Student: The target is a bacterial polymerase beta nucleotidyltransferase domain-containing protein.

Its sequence: MSASSREILAELKALLAHRFGEEVQQVMLFGSQSQGTATEDFDYDILVVLQHEYDWRKEKQIINACYHLDLKYDILTDVKVISLNELHSPKGQQPYIVNALQKGMSV

The starting nanobody, numbered sequentially along the chain: QVQLVESGGGLVQAGGSLRLSCAASGRTFSIIVSGWFRQAPGKEREFVAVVDSTGEGTDYAHSVKGRFTISRDNAKNTVYLQMNSLKPEDTAVYYCAVKASDPDDPPKTYWGQGTQVTVSS

Predicted starting complex, target first:
Amino acid sequence: MSASSREILAELKALLAHRFGEEVQQVMLFGSQSQGTATEDFDYDILVVLQHEYDWRKEKQIINACYHLDLKYDILTDVKVISLNELHSPKGQQPYIVNALQKGMSV
Amino acid sequence: QVQLVESGGGLVQAGGSLRLSCAASGRTFSIIVSGWFRQAPGKEREFVAVVDSTGEGTDYAHSVKGRFTISRDNAKNTVYLQMNSLKPEDTAVYYCAVKASDPDDPPKTYWGQGTQVTVSS
């Protein structure tokens, strides 16, 4: 991950922690941005891990908060949300979840 | 489609104030975040301020923090930039931008045409 991507990820984690507190357990970057050089119009693939179960309203709030950085930095984020319990269920076995946990970057 | 029109730019003395407005119009849409950017001649466009849909989540470029205030009026689909204690280095074309969605499409970024702000010493 480039230095610019790491800085954006750190700012995103700080934003989510400020708005949602301890609910936000982990924020990870995965895909091509986590593995090196990216183009200026490249999507940021983001996994947000929440401490507790969440409903559609909480998920929307988290996704909408990420658009703050989309606009600030003129980037496109693709945000997925999962709870700790879901991580230990079949939902946590989806290939993109496994890839994010094994090869993703967190701060 | 969302169309953005900036207004409120002009010439002002250093130390003065201006209030920029950005009115959004178009078909049914929801504005998720709104922001202001600026571009001085020969420089790249830079971030100035951003506000979320609640009006509570704001962020500012370091160079304007404490002098500029972003706000919004959801009833009018309008975002404002109150610029106080203006300096010659604030001279630029100011652009508003929004991340907005409609029921059928993912959110897109829309930009205004810009309004000139000139601060004389």

Tutor: All structures and binding effects here are computed, not measured.

Student: The binder's Val33 rests on target Tyr67 and Leu71, Lys99 touches target Tyr67 and salt-bridges Asp70, and Ile31 has no steady partner. Should I expect Ile31Asn + Val33Pro + Lys99Phe to leave binding intact, or change it?

Tutor: Expect a large change for the worse. The model finds no reliable pose, so contacts cannot tell us why.

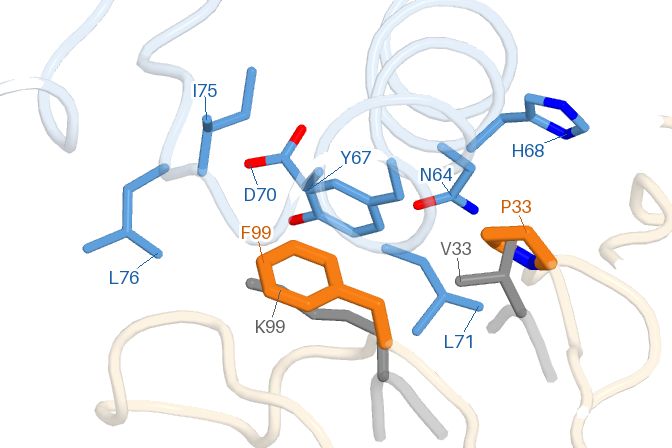
Lys99Phe and Val33Pro near target Tyr67, Asp70 and Leu71, with old side chains gray, new ones orange and target residues blue. These views use one predicted model apiece and draw its polar contacts as dashes; the text follows the consensus of the predictions, so the two can differ.

Student: The binder's Asp52 salt-bridges target Arg19, while Gly57 grazes target Arg19 and His68. If we introduce Val33Pro + Asp52Asn + Gly57Ser, should the binder improve?

Tutor: No, expect a steep decline. Pro33 touches target Tyr67, His68 and Leu71, but Asn52 and Ser57 only brush His68. Losing the charge pair may contribute.

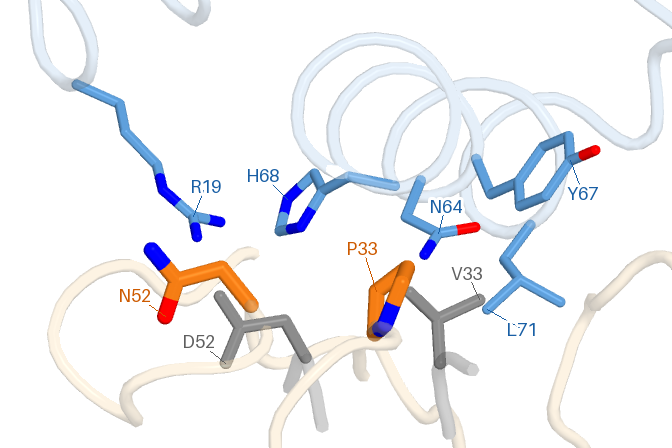
Val33Pro and Asp52Asn beside target Arg19, Tyr67 and His68.

Student: The binder's Gly35 and Val98 skim target Leu71, and Pro107 lies against target Tyr67. Should Gly35Ile + Asp52Lys + Val98Arg + Pro107Glu go into affinity maturation?

Tutor: No; predicted binding suffers badly, with no dependable pose. Lys52 might repel target Arg19, but no single mutation can be blamed.

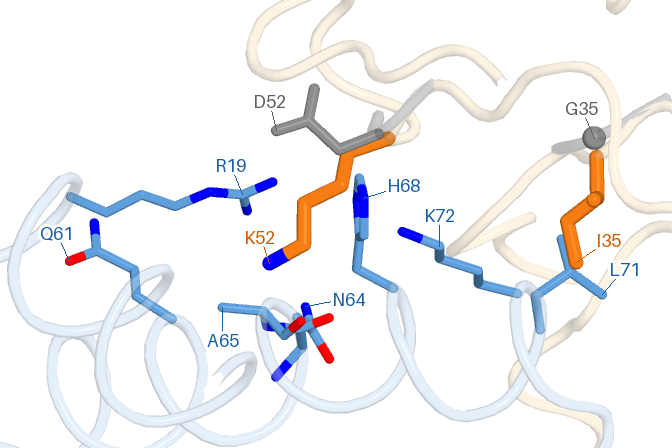
Asp52Lys and Gly35Ile laid onto the earlier pose, near target Arg19, His68 and Leu71.

Student: The binder's Ile32 contacts target Asn64 and Tyr67; Thr109 just reaches target Leu71. True or false: Ile32Phe + Thr109Ile would cost some binding.

Tutor: True, the predicted loss is large. Phe32 keeps only target Tyr67, while Ile109 settles against target Leu71 and Leu76. These contacts don't explain such a drop.

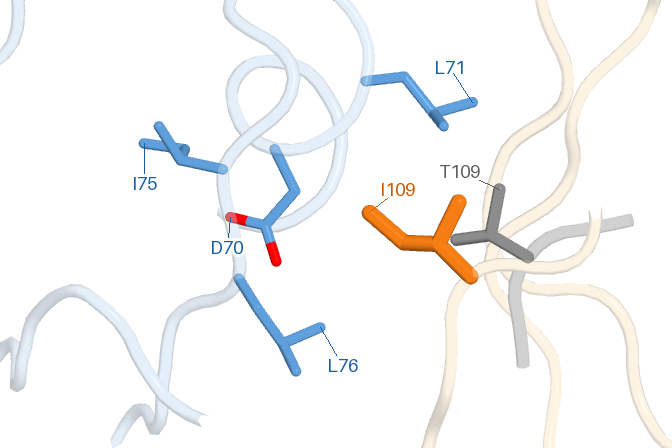
Thr109Ile beside target Leu71 and Leu76.

Student: Returning to the binder residues around target Tyr67, what would you expect from Ile31Asn + Ile32Tyr + Val33Pro + Lys99Phe?

Tutor: Expect much weaker binding. Tyr32 and Pro33 still meet that tyrosine, and Phe99 spreads over target Tyr67, Asp70, Leu71 and Leu76. Broader contact apparently isn't enough.

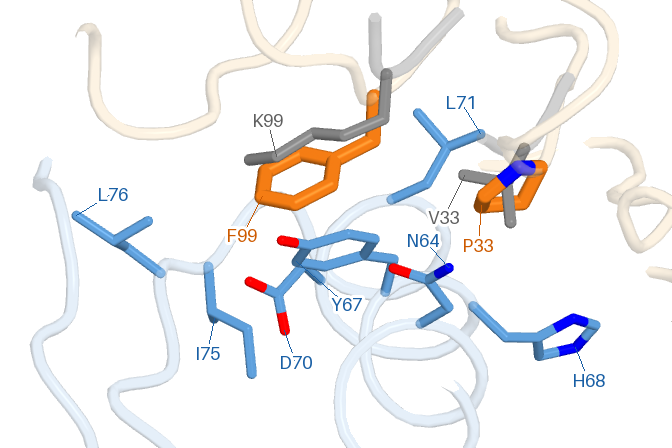
Lys99Phe and Val33Pro with target Tyr67, Asp70, Leu71 and Leu76.

Student: The reference is still the starting design, its Lys99 paired with target Asp70. Would Ile32Phe + Lys99Leu + Thr109Ile be a step backward?

Tutor: No, a predicted step forward, and it becomes the reference. Leu99 keeps target Tyr67 without the salt bridge, and Ile109 meets target Leu71, Asp74 and Leu76. Only Lys99Leu separates this from round four, so it makes the difference in this background. Leucine may be cheaper to bury than a charged lysine.

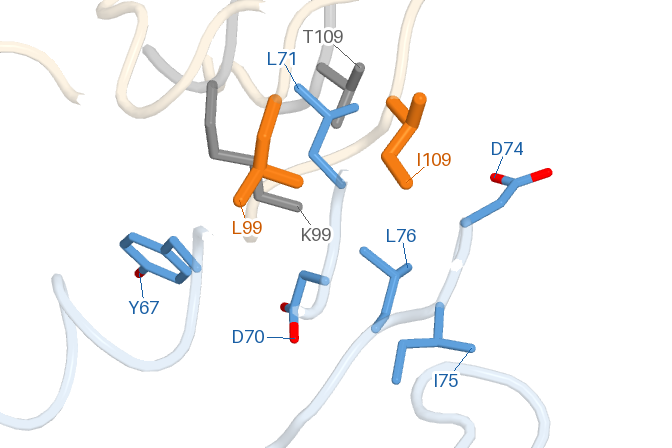
Lys99Leu and Thr109Ile with target Tyr67, Leu71, Asp74 and Leu76.

Student: The binder's Thr54 and Gly55, in CDR2, have no steady target contact. Should Thr54Asp + Gly55Glu leave binding intact, or change it?

Tutor: Change it for the better, by prediction, and both carry forward. Neither new residue holds the target steadily, but the binder's Asp52 gains a hydrogen bond to target His68, suggesting an indirect effect on the loop.

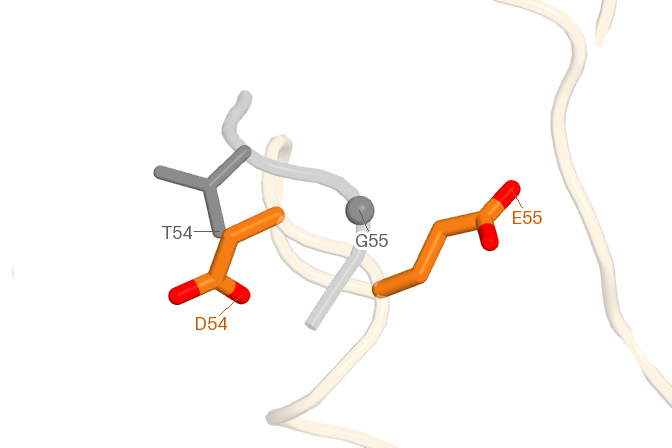
Thr54Asp and Gly55Glu, with no target residue close enough to draw.

Student: The binder's Val33 and Asp52 both touch target His68; Ser34 and Ala97 graze target Leu71. Should we expect Val33Tyr + Ser34Val + Asp52Phe + Ala97Val to improve things?

Tutor: No, expect a sharp decline. No trustworthy pose emerges; perhaps the rings crowd the target helix.

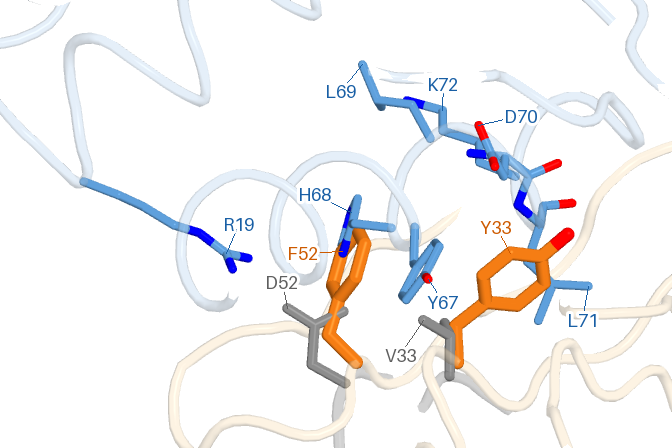
Val33Tyr and Asp52Phe laid onto the earlier pose, near target Arg19, Tyr67 and His68.

Student: The binder's Phe32 touches target Tyr67, Val50 target His68 and Leu71, and Ile109 the patch around target Leu76. Should Phe32Tyr + Val50Ile + Asp52Asn + Ile109Arg go into maturation?

Tutor: No; it greatly undermines modelled binding. Arg109 salt-bridges target Asp74, but the binder's Arg45 loses that same pairing. Likewise, Asp54 picks up target Arg19 as Asn52 gives up the bonds to target Arg19 and His68. The new bridges may be poor substitutes.

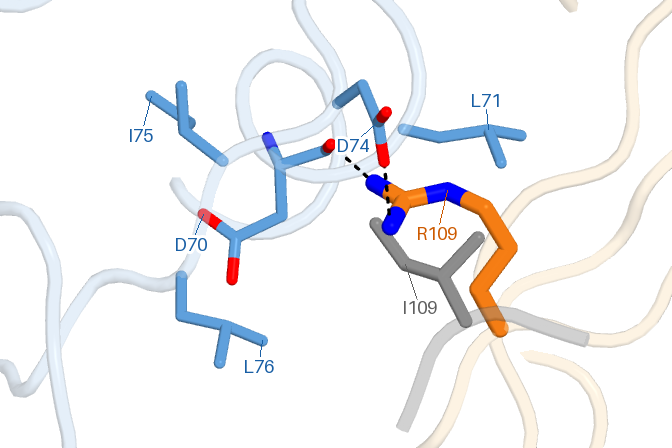
Ile109Arg near target Asp70, Leu71 and Asp74.

Student: The binder's Ser34 skims target Leu71, and Glu56 has no steady partner. True or false: Ser34Thr + Glu56Asp would cost binding.

Tutor: True, predicted binding falls. Neither gains a contact, and the binder's Trp111 leaves target Asp74, possibly through a small shift in pose.

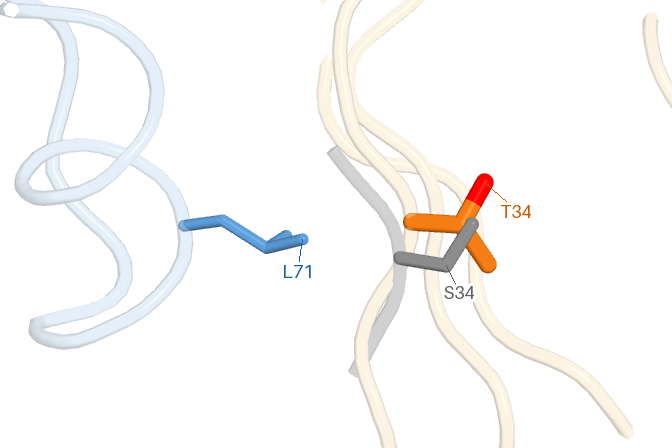
Ser34Thr beside target Leu71.

Student: The binder's Gly35 and Val50 border target Leu71, and Asp52 holds target Arg19 and His68. What would you expect from Gly35Phe + Val50Pro + Asp52Thr?

Tutor: Probably far weaker binding, as the model cannot place the binder reliably. Proline might distort the strand, and threonine cannot replace the charge.

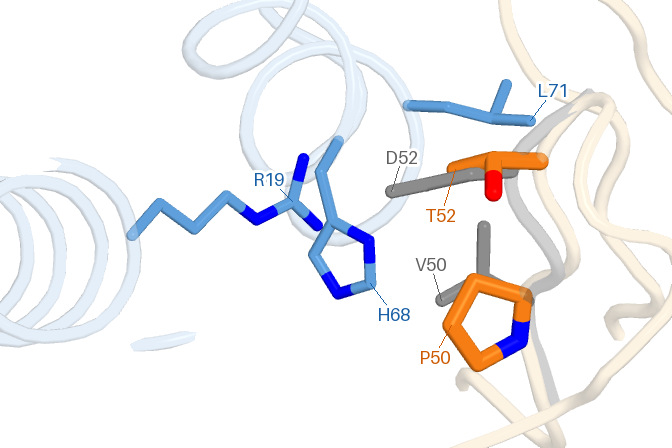
Asp52Thr and Val50Pro laid onto the earlier pose, near target Arg19, His68 and Leu71.

Student: The binder's Gly35 and Val98 hardly reach target Leu71. Would Gly35Thr + Val98Leu be a step backward?

Tutor: Yes, predicted binding worsens greatly, again without a settled pose. These positions may lack room for larger side chains.

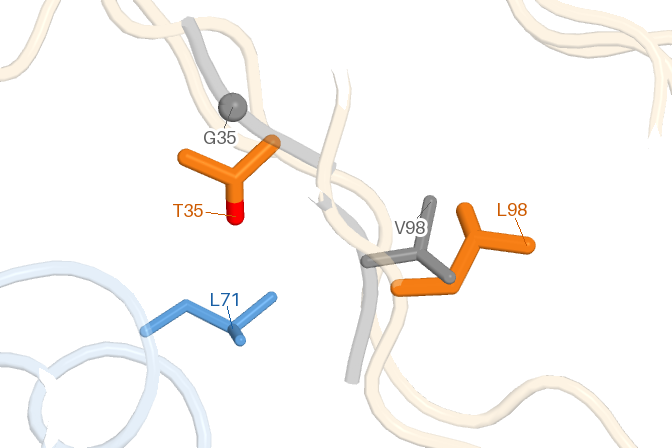
Gly35Thr and Val98Leu near target Leu71.

Student: The binder's Val33 sits against target Tyr67, His68 and Leu71. Its Asp59 salt-bridges target Lys72 but lies near the like-charged target Glu11. Should Val33Trp + Asp59Phe leave binding intact?

Tutor: Expect a change, much for the worse. Trp33 hydrogen-bonds to target Asn64's backbone and Phe59 meets target Leu15 and His68. However, the Lys72 bridge goes, as do the bonds from the binder's Asp52. Added bulk plausibly displaces CDR2.

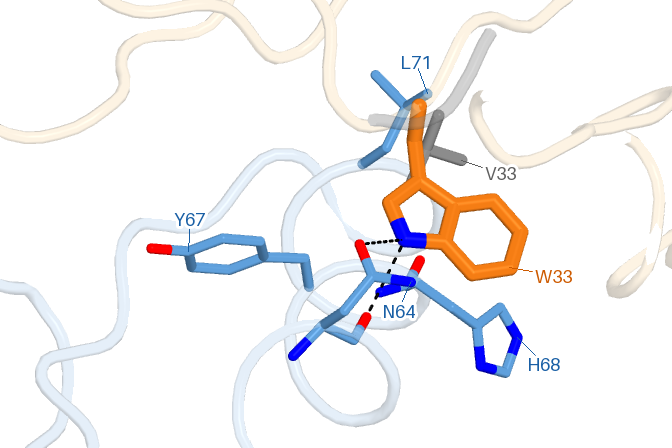
Val33Trp among target Asn64, Tyr67, His68 and Leu71.

Student: The binder's Val51, Glu56 and Ser101 lack steady partners, and Ser34 grazes target Leu71. If we introduce Ser34Thr + Val51Met + Glu56Asp + Ser101Arg, should it improve?

Tutor: Yes, improvement is expected, and this becomes the reference. Asp56 hydrogen-bonds to target His18, Asp54 leans on target Arg19, and Arg101 brushes target Tyr67. Compared with round ten, adding Val51Met + Ser101Arg reverses the result. Met51 has no steady target contact and might reposition CDR2, but the two effects cannot be separated.

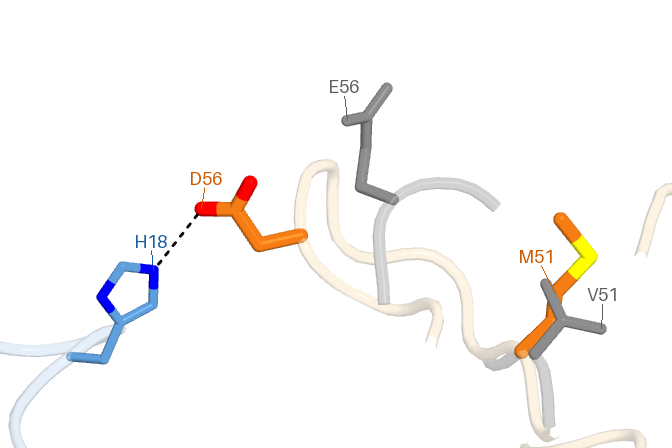
Glu56Asp and Val51Met with target His18.

Student: The binder's Val33 still contacts target Tyr67, His68 and Leu71, and Gly57 skims target Arg19 and His68. Should Val33Ile + Gly57Lys go into maturation?

Tutor: No; it severely undermines predicted binding. Ile33 loses target His68, Lys57 finds no partner, and Asp54 stops leaning on target Arg19. Either larger side chain could upset the fit.

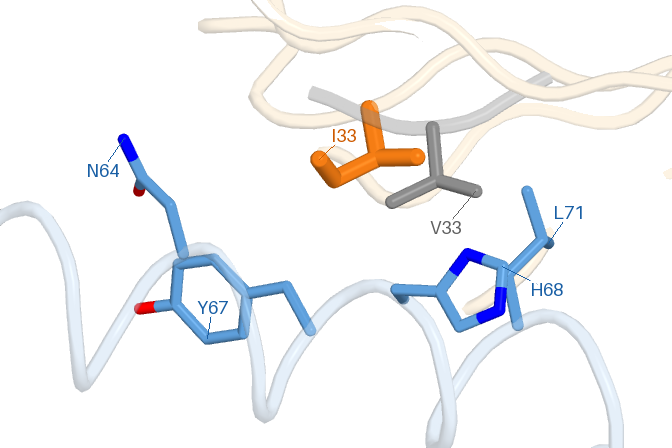
Val33Ile beside target Tyr67, His68 and Leu71.

Student: The binder's Phe32 touches target Asn64 and Tyr67, Thr34 and Ala97 graze target Leu71, and Ile109 covers target Leu71, Asp74 and Leu76. True or false: Phe32Lys + Thr34Tyr + Ala97Val + Ile109Arg would cost binding.

Tutor: True, a loss is predicted. Arg109 bonds to target Asp74 and the nearby backbone, and Val97 meets target Leu71. But Lys32 loses target Asn64 and Arg109 loses target Leu76; lost packing may outweigh the gains.

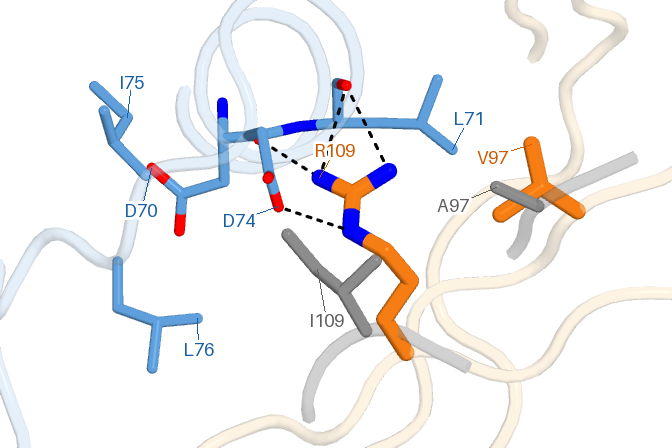
Ile109Arg and Ala97Val near target Asp70, Leu71 and Asp74.

Student: The binder's Asp52 holds target Arg19 and His68, Leu99 touches target Tyr67 and Asp70, and Glu55 has no steady partner. What would you expect from Asp52Ser + Glu55Gly + Leu99Phe?

Tutor: Expect much weaker binding. Phe99 adds target Leu76, but Ser52 merely brushes target His68, and Asp56 trades its hydrogen bond to target His18 for a bridge to target Arg19. Disruption of this polar network is a likely contributor.

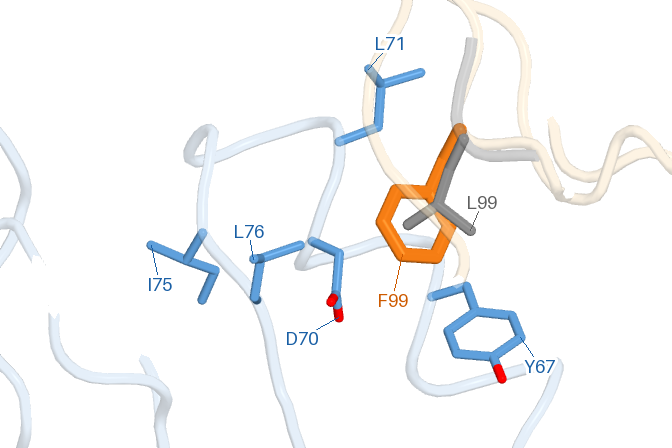
Leu99Phe with target Tyr67, Asp70 and Leu76.

Student: The binder's Asp56 bonds to target His18, while Ala97 and Val98 skim target Leu71 and Ile109 rests on it. Would Asp56Leu + Ala97Phe + Val98Phe + Ile109Tyr be a step backward?

Tutor: Yes, modelled binding worsens drastically, with no credible pose. Three new rings may overcrowd the base of CDR3.

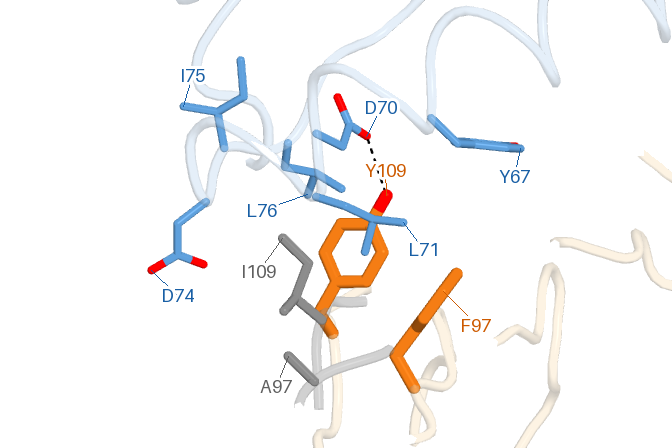
Ile109Tyr and Ala97Phe near target Leu71, Asp74 and Leu76.

Student: Which design comes out best overall?

Tutor: Round fourteen's, predicted to bind far better than the start. It carries Ile32Phe + Ser34Thr + Val51Met + Thr54Asp + Gly55Glu + Glu56Asp + Lys99Leu + Ser101Arg + Thr109Ile.

Its sequence: QVQLVESGGGLVQAGGSLRLSCAASGRTFSIFVTGWFRQAPGKEREFVAVMDSDEDGTDYAHSVKGRFTISRDNAKNTVYLQMNSLKPEDTAVYYCAVLARDPDDPPKIYWGQGTQVTVSS

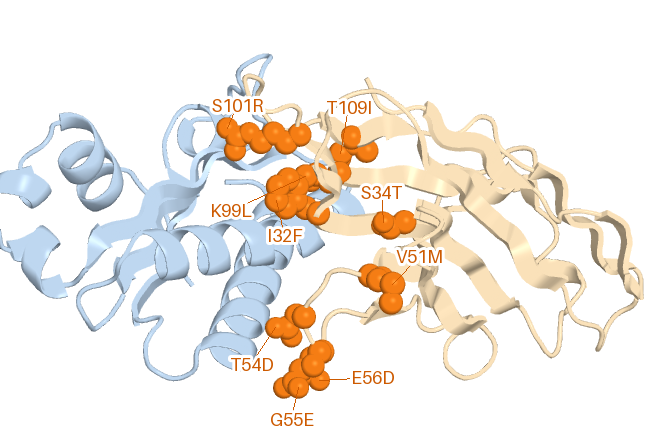
The whole complex, target pale blue and binder pale orange, with side chains that differ from the start as orange spheres.

Student: What does this target want from a binder?

Tutor: The predictions favor hydrophobic cover over target Tyr67, Leu71 and Leu76, supplied by the binder's aliphatic Val33, Val50, Leu99, Pro107 and Ile109, with Phe32 and Phe37. Around that, they favor binder aspartates: Asp52 for target Arg19 and His68, Asp54 for target Arg19, Asp56 for target His18, and Asp59 for target Lys72. The framework's Arg45 pairs with target Asp74.

They disfavor designs that replace the binder's Asp52 or Val33, enlarge Gly35 or Val98, or introduce Phe99 or Arg109. Those mutations always come with others, so each warning is an inference, and a pair that fares poorly alone can still belong in a better combination.